Substitutions in a minibinder against a sesame disease resistance protein

The target is a disease resistance protein from Sesamum, or possibly one domain of it: MEGRLVRLPFQDRFPQNLAKIVLIGSHLSEDPMETLQHLRALRILILNDDAFVKDRMICSAEGFIELKHLELRNLQKLEKWTVQDQAMPKLSTLTIVNCGKLVMRPDELQIVRRLQQMNAWQIHEELENSLKTVEAQMRADNVQPLPKIMFEHPSNGR

The starting minibinder is: MYKFEGLEVRIEKDKVEIKIKIKSKKEVFLAMMYDGELQFIDNPEKEEKDGYLTLTYKTKNPKHAIILEFELPKKN

Structure prediction before any mutation:
């Protein structure tokens, strides 16, 4: 039995009614979004504990058409995330926790303007600064309703 | 232990255990990747108690878990 995982199977191996996926520790060497973004019923995706180990991730235009909630947690190798225009059109909540190498410029974070809530803690200082820049831009542009951006865990402030 | 909204996952030395709050319109599966293939765990131990489903798969030294939730068709 080979214990090393490379990538997810083709998207046609997933049933059409798959609504939630949680990957924990799978250590995929390829970007899982390439497959998962074509699952038409997927509403919740959680990637945790080096669910994949590639340094880059791409969410493409017309991908994740029903996704409402995305969590990126404890992804130690992730350095860059590209969100193409019109990707994840229904995304409401985005959580990024303990992805310490991930950096993004403010012009790469415009999806935040469409969210109801963004949760981001234990992140790279440059990513935090970029999120604060986008937040200030939204206030200056009089964005309504204004997305909530939380920079610490609400339960106990750790 | 891994906690997400309505879901707890334990990956231990000899098992993977999933505890989820049940709604009647959903089915939850554990899967694992073997040799690049996704394999559903067909017969986990199941316990339903107090509105929670606990799935337990006994296996040697598990290193990952994939949890899949499907919307069940409505009955007519």
């Amino acid at each position: 039995m080979e214990g090393r995982l490379v990538r997810l199977p083709f998207q046609d191996r997933f049933p059409q009614n798959l609504a939630k996926i949680v990957l924990i520790g799978s250590h995929l060497s390829e970007d899982p979004m390439e497959t998962l973004q074509h699952l038409r019923a997927l509403r919740i995706l959680i990637l945790n504990d080096d669910a994949f180990v590639k340094d880059r991730m791409i969410c493409s235009a017309e991908g994740f058409i029903e996704l409402k909630h995305l969590e990126l947690r404890n992804l130690q190798k992730l350095e860059k995330w590209t969100v193409q225009d019109q990707a994840m059109p229904k995304l409401s909540t985005l959580t990024i926790v303990n992805c310490g190498k991930l950096v993004m410029r403010p012009d790469e974070l415009q999806i935040v303007r469409r969210l109801q809530q963004m949760n981001a803690w234990q992140i790279h200082e440059e990513l935090e600064n970029s999120l604060k820049t986008v937040e200030a831009q939204m206030r200056a542009d009089n964005v309504q309703p204004l997305p909530k951006i939380m920079f610490e865990h609400p339960s106990n402030g750790r | 232990m891994y906690k997400f909204e309505g879901l707890e996952v334990r990956i231990e030395k000899d098992k993977v255990e999933i505890k989820i709050k049940i709604k009647s319109k959903k089915e939850v599966f554990l899967a694992m990747m073997y040799d690049g293939e996704l394999q559903f765990i067909d017969n986990p131990e199941k316990e339903e108690k107090d509105g929670y489903l606990t799935l337990t798969y006994k296996t040697k030294n598990p290193k990952h878990a994939i949890i899949l939730e499907f919307e069940l068709p409505k009955k007519n």

Every structure and effect described here comes from comparing computed models of the complex, and none has been measured.

1. Problem: How does M32N affect the binder compared with the starting design, our baseline? Solution: It probably underperforms. Neither methionine nor asparagine at this strand position keeps a steady contact with the target. Elsewhere, binder I11 loses target I24 and binder L38 loses target F14, while binder L7 gains target V22. The cost seems indirect, perhaps because asparagine suits a strand poorly. M32 stays.

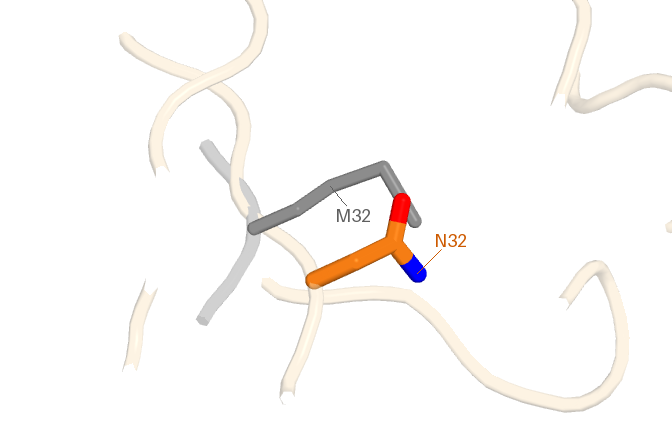
M32N, with no target residue near enough to draw; close-ups show the old side chain in gray, the new one in orange and target residues in blue. Throughout, dashed lines are the polar contacts of just the one model drawn; some don't hold up in repeat predictions, and the text doesn't count them.

2. Problem: Is the I66L and E69L mutant predicted to strengthen or weaken binding? Solution: It is predicted to weaken it greatly, and the model cannot place the binder reliably. Both positions lie on the binder strand that pairs with the target. In the baseline, I66 rests against target L23, while E69 makes backbone hydrogen bonds with target A19 and K20 and lies along K20. Leucine changes the branching at 66 and removes the charge at 69, and either could be responsible.

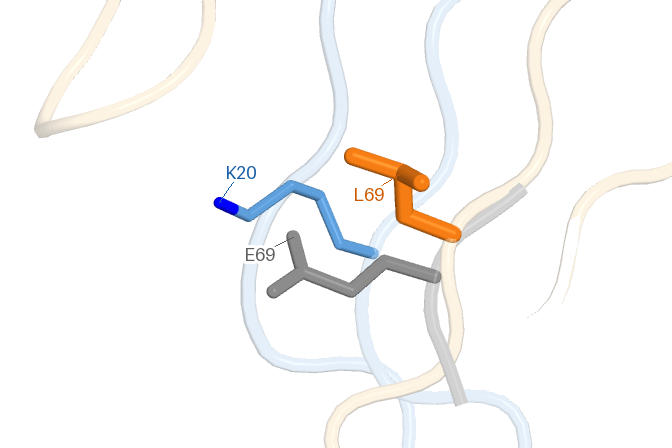
E69L beside target K20.

3. Problem: Do F4H and H64L together weaken the interaction? Solution: Yes, it is predicted to weaken sharply, leaving no dependable arrangement of the two chains. Binder F4, on the first strand, normally covers target V22, I24 and I46, a greasy patch likely to suit the more polar histidine less well. Binder H64 sits in a loop against target L5, G25 and S26. Since both change at once, their effects cannot be separated.

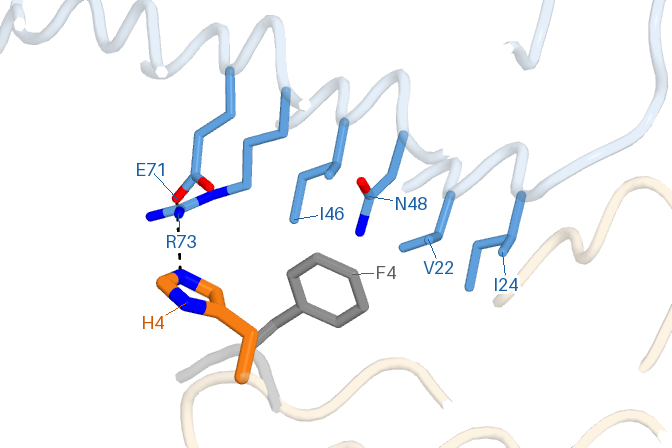
F4H with target V22, I24, I46, N48, E71 and R73.

4. Problem: What do Y2W and I67M do to affinity for the target? Solution: They lower predicted affinity a great deal, and the binder's position becomes uncertain. Binder Y2 lies against target I24 and D49 and hydrogen bonds to D49; tryptophan is larger and lacks its hydroxyl. Binder I67 meets target V22 through both backbone and side chain, and methionine swaps its strand-friendly branching for flexibility. Either substitution might do the damage.

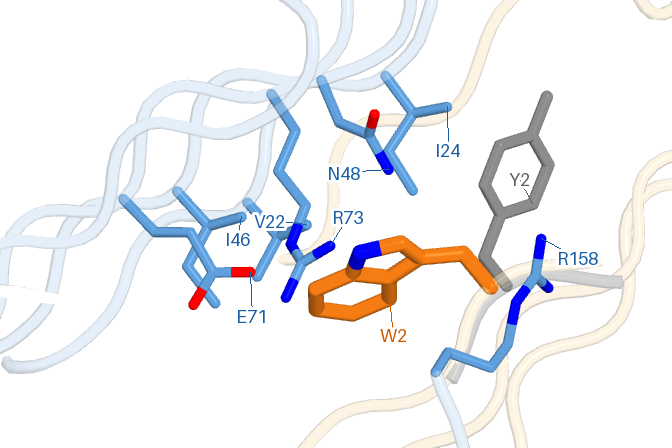
Y2W with nearby target residues, including V22, I24, I46 and N48.

5. Problem: Is binding preserved, improved or reduced following L68W? Solution: Predicted binding is greatly reduced, with no trustworthy model of the complex. Binder L68 nestles against target L18 and I21 from the middle of the pairing strand. Tryptophan is hydrophobic too, so the likely trouble is shape: its broad, rigid rings may not fit where leucine does.

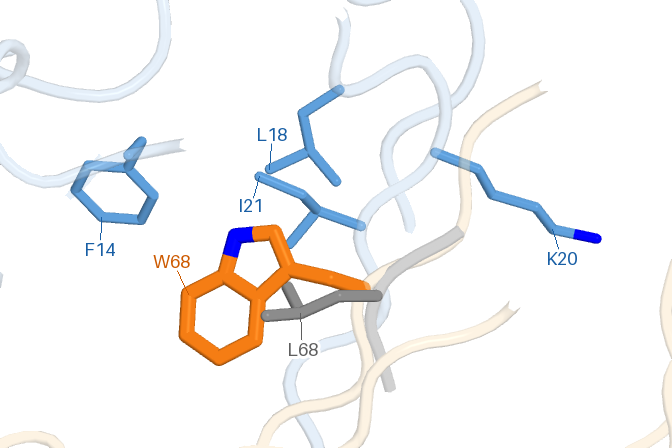
L68W with target F14, L18, K20 and I21.

6. Problem: How does the M33H and I67Q mutant compare with the baseline? Solution: It probably underperforms by a wide margin, and the model settles on no clear placement. Binder M33 reaches from its strand to target L5, L8 and P9, while binder I67 covers target V22. Both substitutions bring polar groups to nonpolar surfaces, a plausible cost, though neither is tested alone.

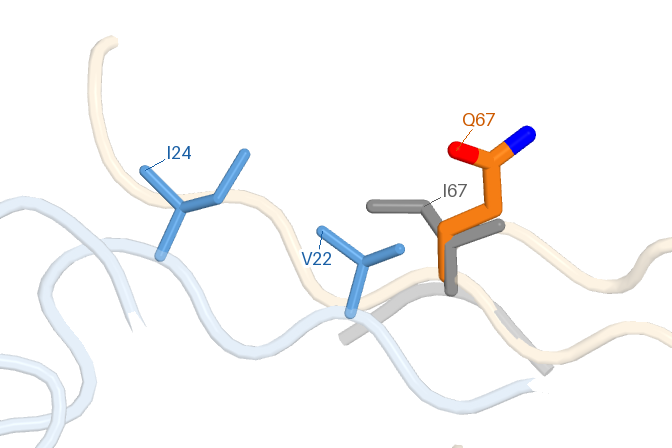
I67Q with target V22 and I24.

7. Problem: Are L38W and E69Y together predicted to strengthen or weaken binding? Solution: They are predicted to weaken it severely, and how the chains meet is left unresolved. Binder L38, a strand residue, touches target P9 and F14, where tryptophan may be too bulky. Tyrosine at 69 removes the acid beside target K20. Both mutants lacking E69 so far fare badly, but each carries a second substitution.

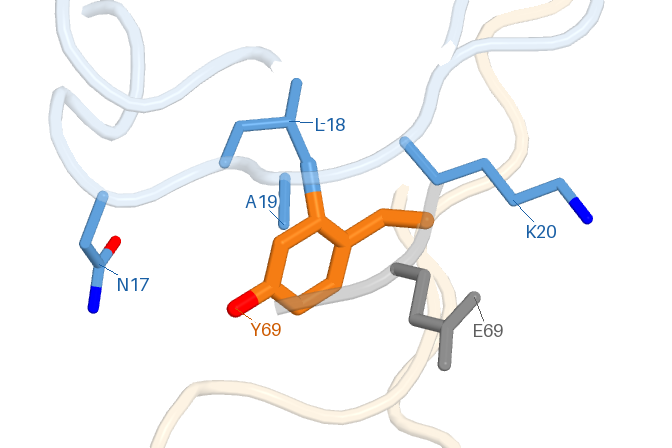
E69Y with target N17, L18, A19 and K20.

8. Problem: Does combining A65V with F70I weaken the interaction? Solution: Yes, the predicted interaction is much weaker. Binder V65 keeps alanine's backbone hydrogen bond with target I24, and binder I70 touches target P15, N17 and L18 as phenylalanine does. However, binder E71 loses its hydrogen bonds to target N17, and binder I11 leaves target I24, although binder L7 gains target V22. One or both substitutions may loosen the end of the strand pairing.

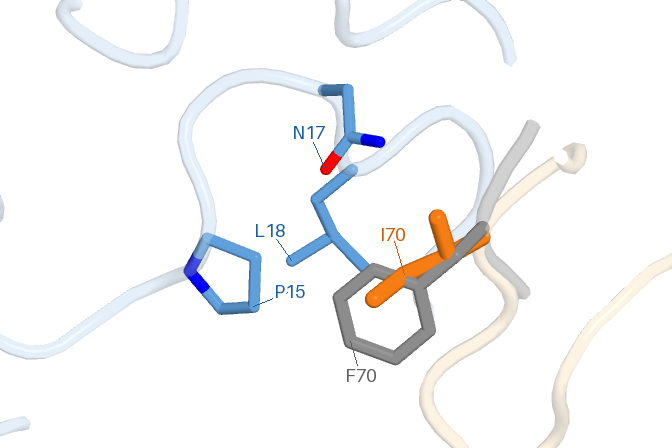
F70I with target P15, N17 and L18.

9. Problem: What does K25G do to affinity for the target? Solution: It raises predicted affinity. Binder position 25 lies in a loop and has no steady target contact as either lysine or glycine, so the contacts do not explain the gain. Glycine can adopt backbone angles that other residues find difficult, which might ease the loop. K25G joins the baseline.

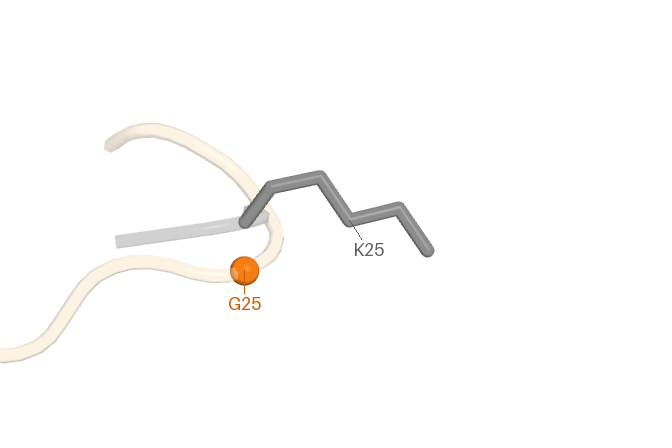
K25G, with no target residue close enough to be drawn.

10. Problem: Is binding preserved, improved or reduced following H64R? Solution: It is predicted to be heavily reduced, and the binder can no longer be positioned with confidence. In the baseline, binder H64 leans on target G25 and S26, just before the pairing strand begins. Long, charged arginine may be a poor stand-in for a compact ring against this loop. The earlier leucine mutant also fits a preference for histidine, though it carries F4H too.

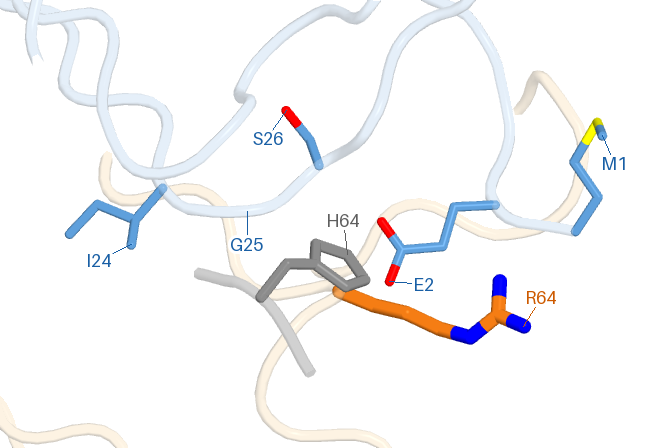
H64R laid onto the earlier design's pose, with target M1, E2, I24, G25 and S26.

11. Problem: How do L68V and E71I together affect the binder? Solution: The mutant probably falls far short of the baseline, and its docking is unreliable. Valine may be too short to reach target L18 and I21 as binder L68 does. Binder E71 hydrogen bonds with target N17 through the backbone, which isoleucine could do in principle, but its negative charge is gone. Which substitution matters more is unclear.

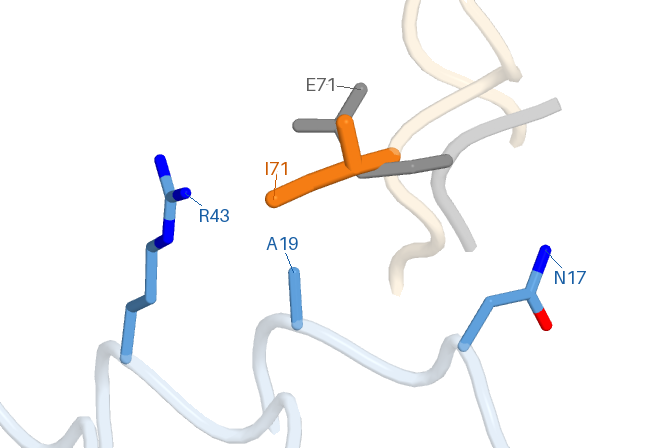
Binder E71I with target N17, A19 and R43.

12. Problem: Is the Q39K and E71D mutant predicted to strengthen or weaken binding? Solution: It is predicted to strengthen it. Binder strand position 39 makes no steady target contact before or after. Binder D71 keeps the hydrogen bonds to target N17 and adds a salt bridge to target R43, while binder Y2 gives up contact with target I46 and a hydrogen bond to the target's own E71. The salt bridge is an appealing explanation, but Q39K may contribute. Both substitutions enter the baseline.

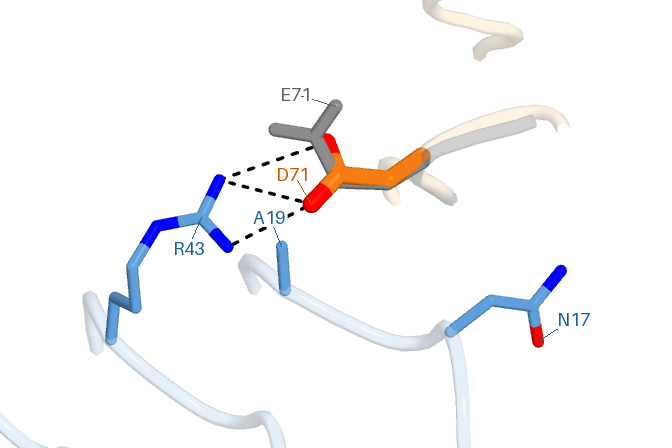
Binder E71D with target N17, A19 and R43.

13. Problem: Do I67V and F70L together weaken the interaction? Solution: Yes, the modelled interaction weakens. Binder V67 retains the backbone bond and side-chain contact with target V22. Binder L70 still meets target N17 and L18, but touches P15 instead of F14. Binder F40 also gains target P15, and binder M33 loses target L28. Two smaller side chains may fill the interface less well, though their shares are unknown. The baseline stays.

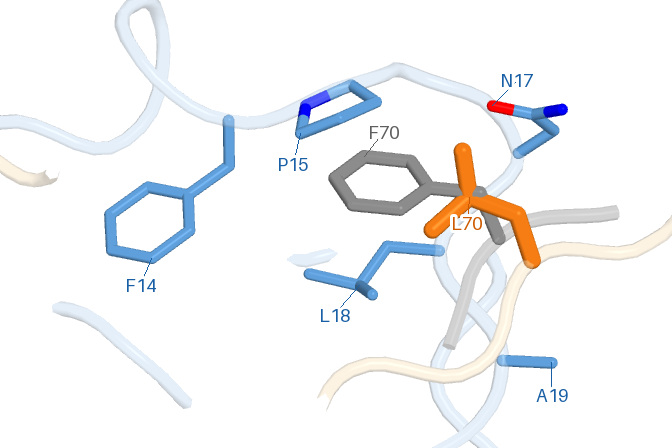
F70L with target F14, P15, N17, L18 and A19.

14. Problem: What does D71S do to affinity for the target? Solution: It lowers predicted affinity steeply. Binder S71 only grazes target N17 and A19, having lost both the salt bridge to target R43 and the hydrogen bonds to N17. Binder K26 is no longer near the like-charged R43, but that does not compensate. With glutamate and aspartate both holding N17, an acid here seems to help secure the strand's end.

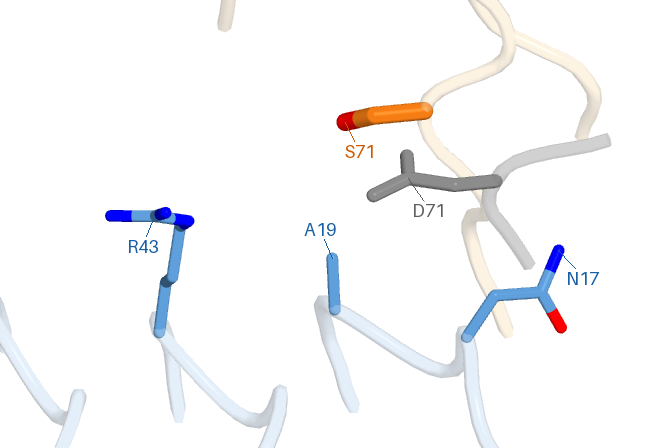
D71S with target N17, A19 and R43.

15. Problem: Is binding preserved, improved or reduced following A65W? Solution: Predicted binding is drastically reduced, and no convincing complex emerges. Binder A65 starts the pairing strand with a backbone hydrogen bond to target I24. A large side chain could crowd the target or the binder's own fold and disturb that pairing. The earlier A65V mutant is consistent with limited room, although F70I clouds that comparison.

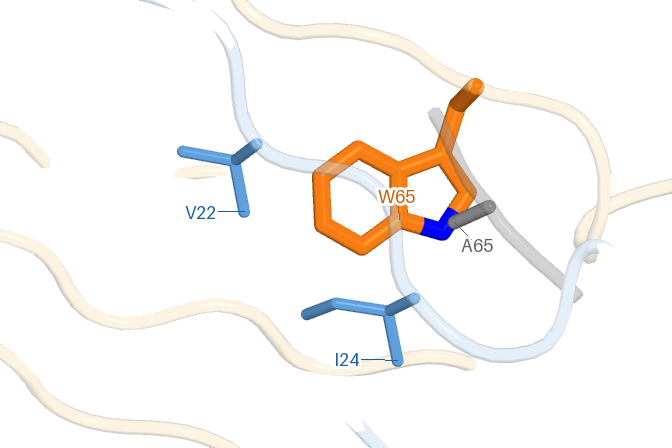
A65W with target V22 and I24.

16. Problem: How does L7T affect the binder compared with the baseline? Solution: It probably matches it. On the binder's second strand, L7 just brushes target K20 and V22, and threonine brushes only K20, so there seems little to lose. Small shifts elsewhere may cancel: binder L38 and F70 gain target L5 and F10 respectively, binder Y2 loses target N48, and binder D71 drops one hydrogen bond to target N17. Binder E5 also nears the like-charged target E71. The baseline keeps L7.

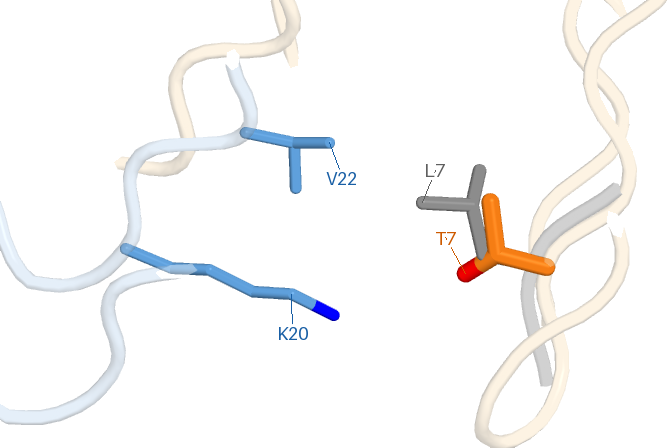
L7T with target K20 and V22.

17. Problem: Is the E69D mutant predicted to strengthen or weaken binding? Solution: It is predicted to weaken it dramatically, leaving the binder's placement in doubt. Aspartate keeps the negative charge, so charge alone is not enough. It is shorter than glutamate and less comfortable in strands, which may compromise both the contact along target K20 and the backbone bonds to target A19 and K20. Together with the leucine and tyrosine mutants, this suggests that length and charge may both count.

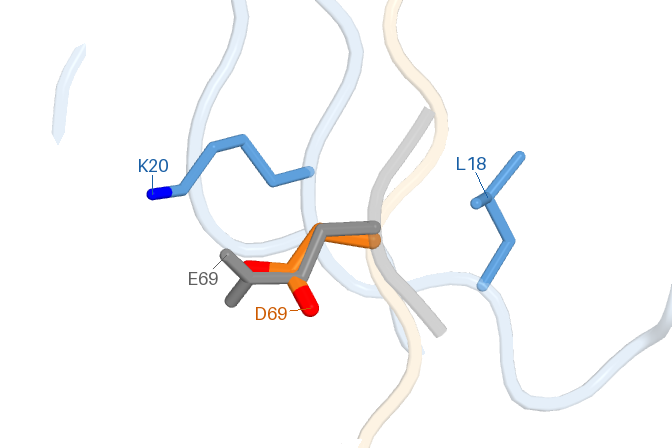
E69D with target L18 and K20.

18. Problem: Does F70Y weaken the interaction? Solution: No, the predicted interaction is essentially unaffected. Binder Y70 keeps target N17 and L18 and trades F14 for P15. Leucine makes the same trade in a mutant that fares worse, so the aromatic ring may matter more than the exact neighbors, though the leucine and isoleucine mutants each carry another substitution. The hydroxyl brings no evident gain, and F70 stays.

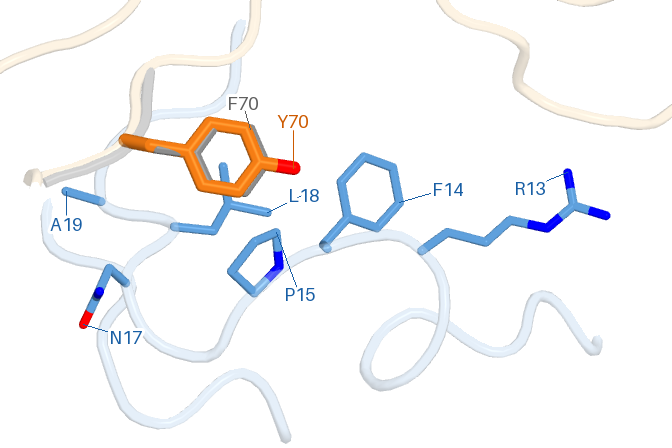
F70Y with target R13, F14, P15, N17, L18 and A19.

19. Problem: What does F40N do to affinity for the target? Solution: It lowers predicted affinity substantially. Binder F40, a strand residue, rests against target F14, whereas asparagine touches target F10 instead. A small polar amide probably cannot replace the nonpolar contact between two aromatic side chains. F40 stays.

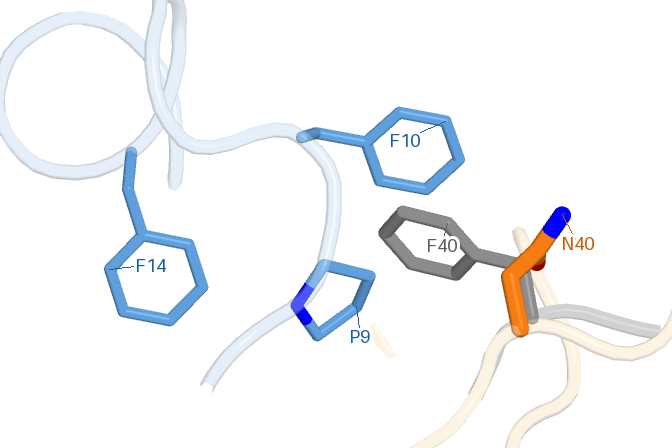
F40N with target P9, F10 and F14.

The best design carries K25G, Q39K and E71D. It is predicted to bind far better than the starting design, and its interface is modelled with confidence: MYKFEGLEVRIEKDKVEIKIKIKSGKEVFLAMMYDGELKFIDNPEKEEKDGYLTLTYKTKNPKHAIILEFDLPKKN

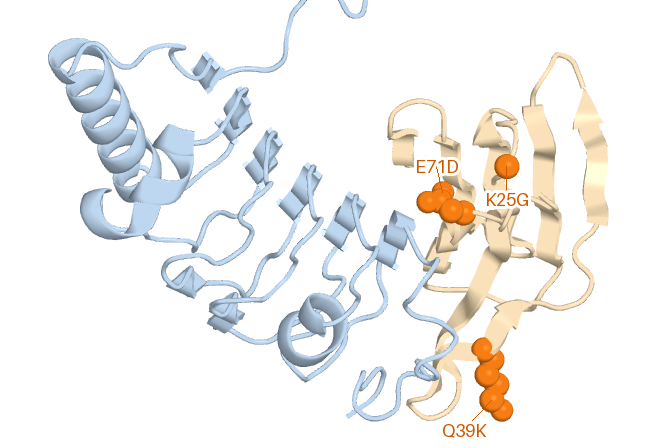
The final complex, with the target in pale blue, the binder in pale orange and the side chains that differ from the start as orange spheres.

The predictions favor a binder whose residues 65 to 71 pair, backbone to backbone, with the target from I24 back to N17. Along that strand they favor small alanine at 65, leucine at 68 against target L18 and I21, glutamate at 69 beside target K20, and an aromatic ring at 70 over target N17 and L18. At 71 they favor an acid, with aspartate reaching target R43. Isoleucines at 66 and 67 cover target L23 and V22, though they are only ever changed alongside other residues.

Around the strand, the models favor binder H64 against target G25 and S26, and binder F40 against target F14. Binder Y2, F4 and V9 cover the target surface around I24, I46 and D49, and binder M33 meets target L5 and L28, but their individual worth is untested. Away from the contacts, methionine is preferred to asparagine at binder position 32, and glycine to lysine at 25.

The predictions argue against tryptophan at 65 or 68, arginine at 64, aspartate at 69, serine at 71 and asparagine at 40. Binder L7T and F70Y appear to be tolerated without adding anything.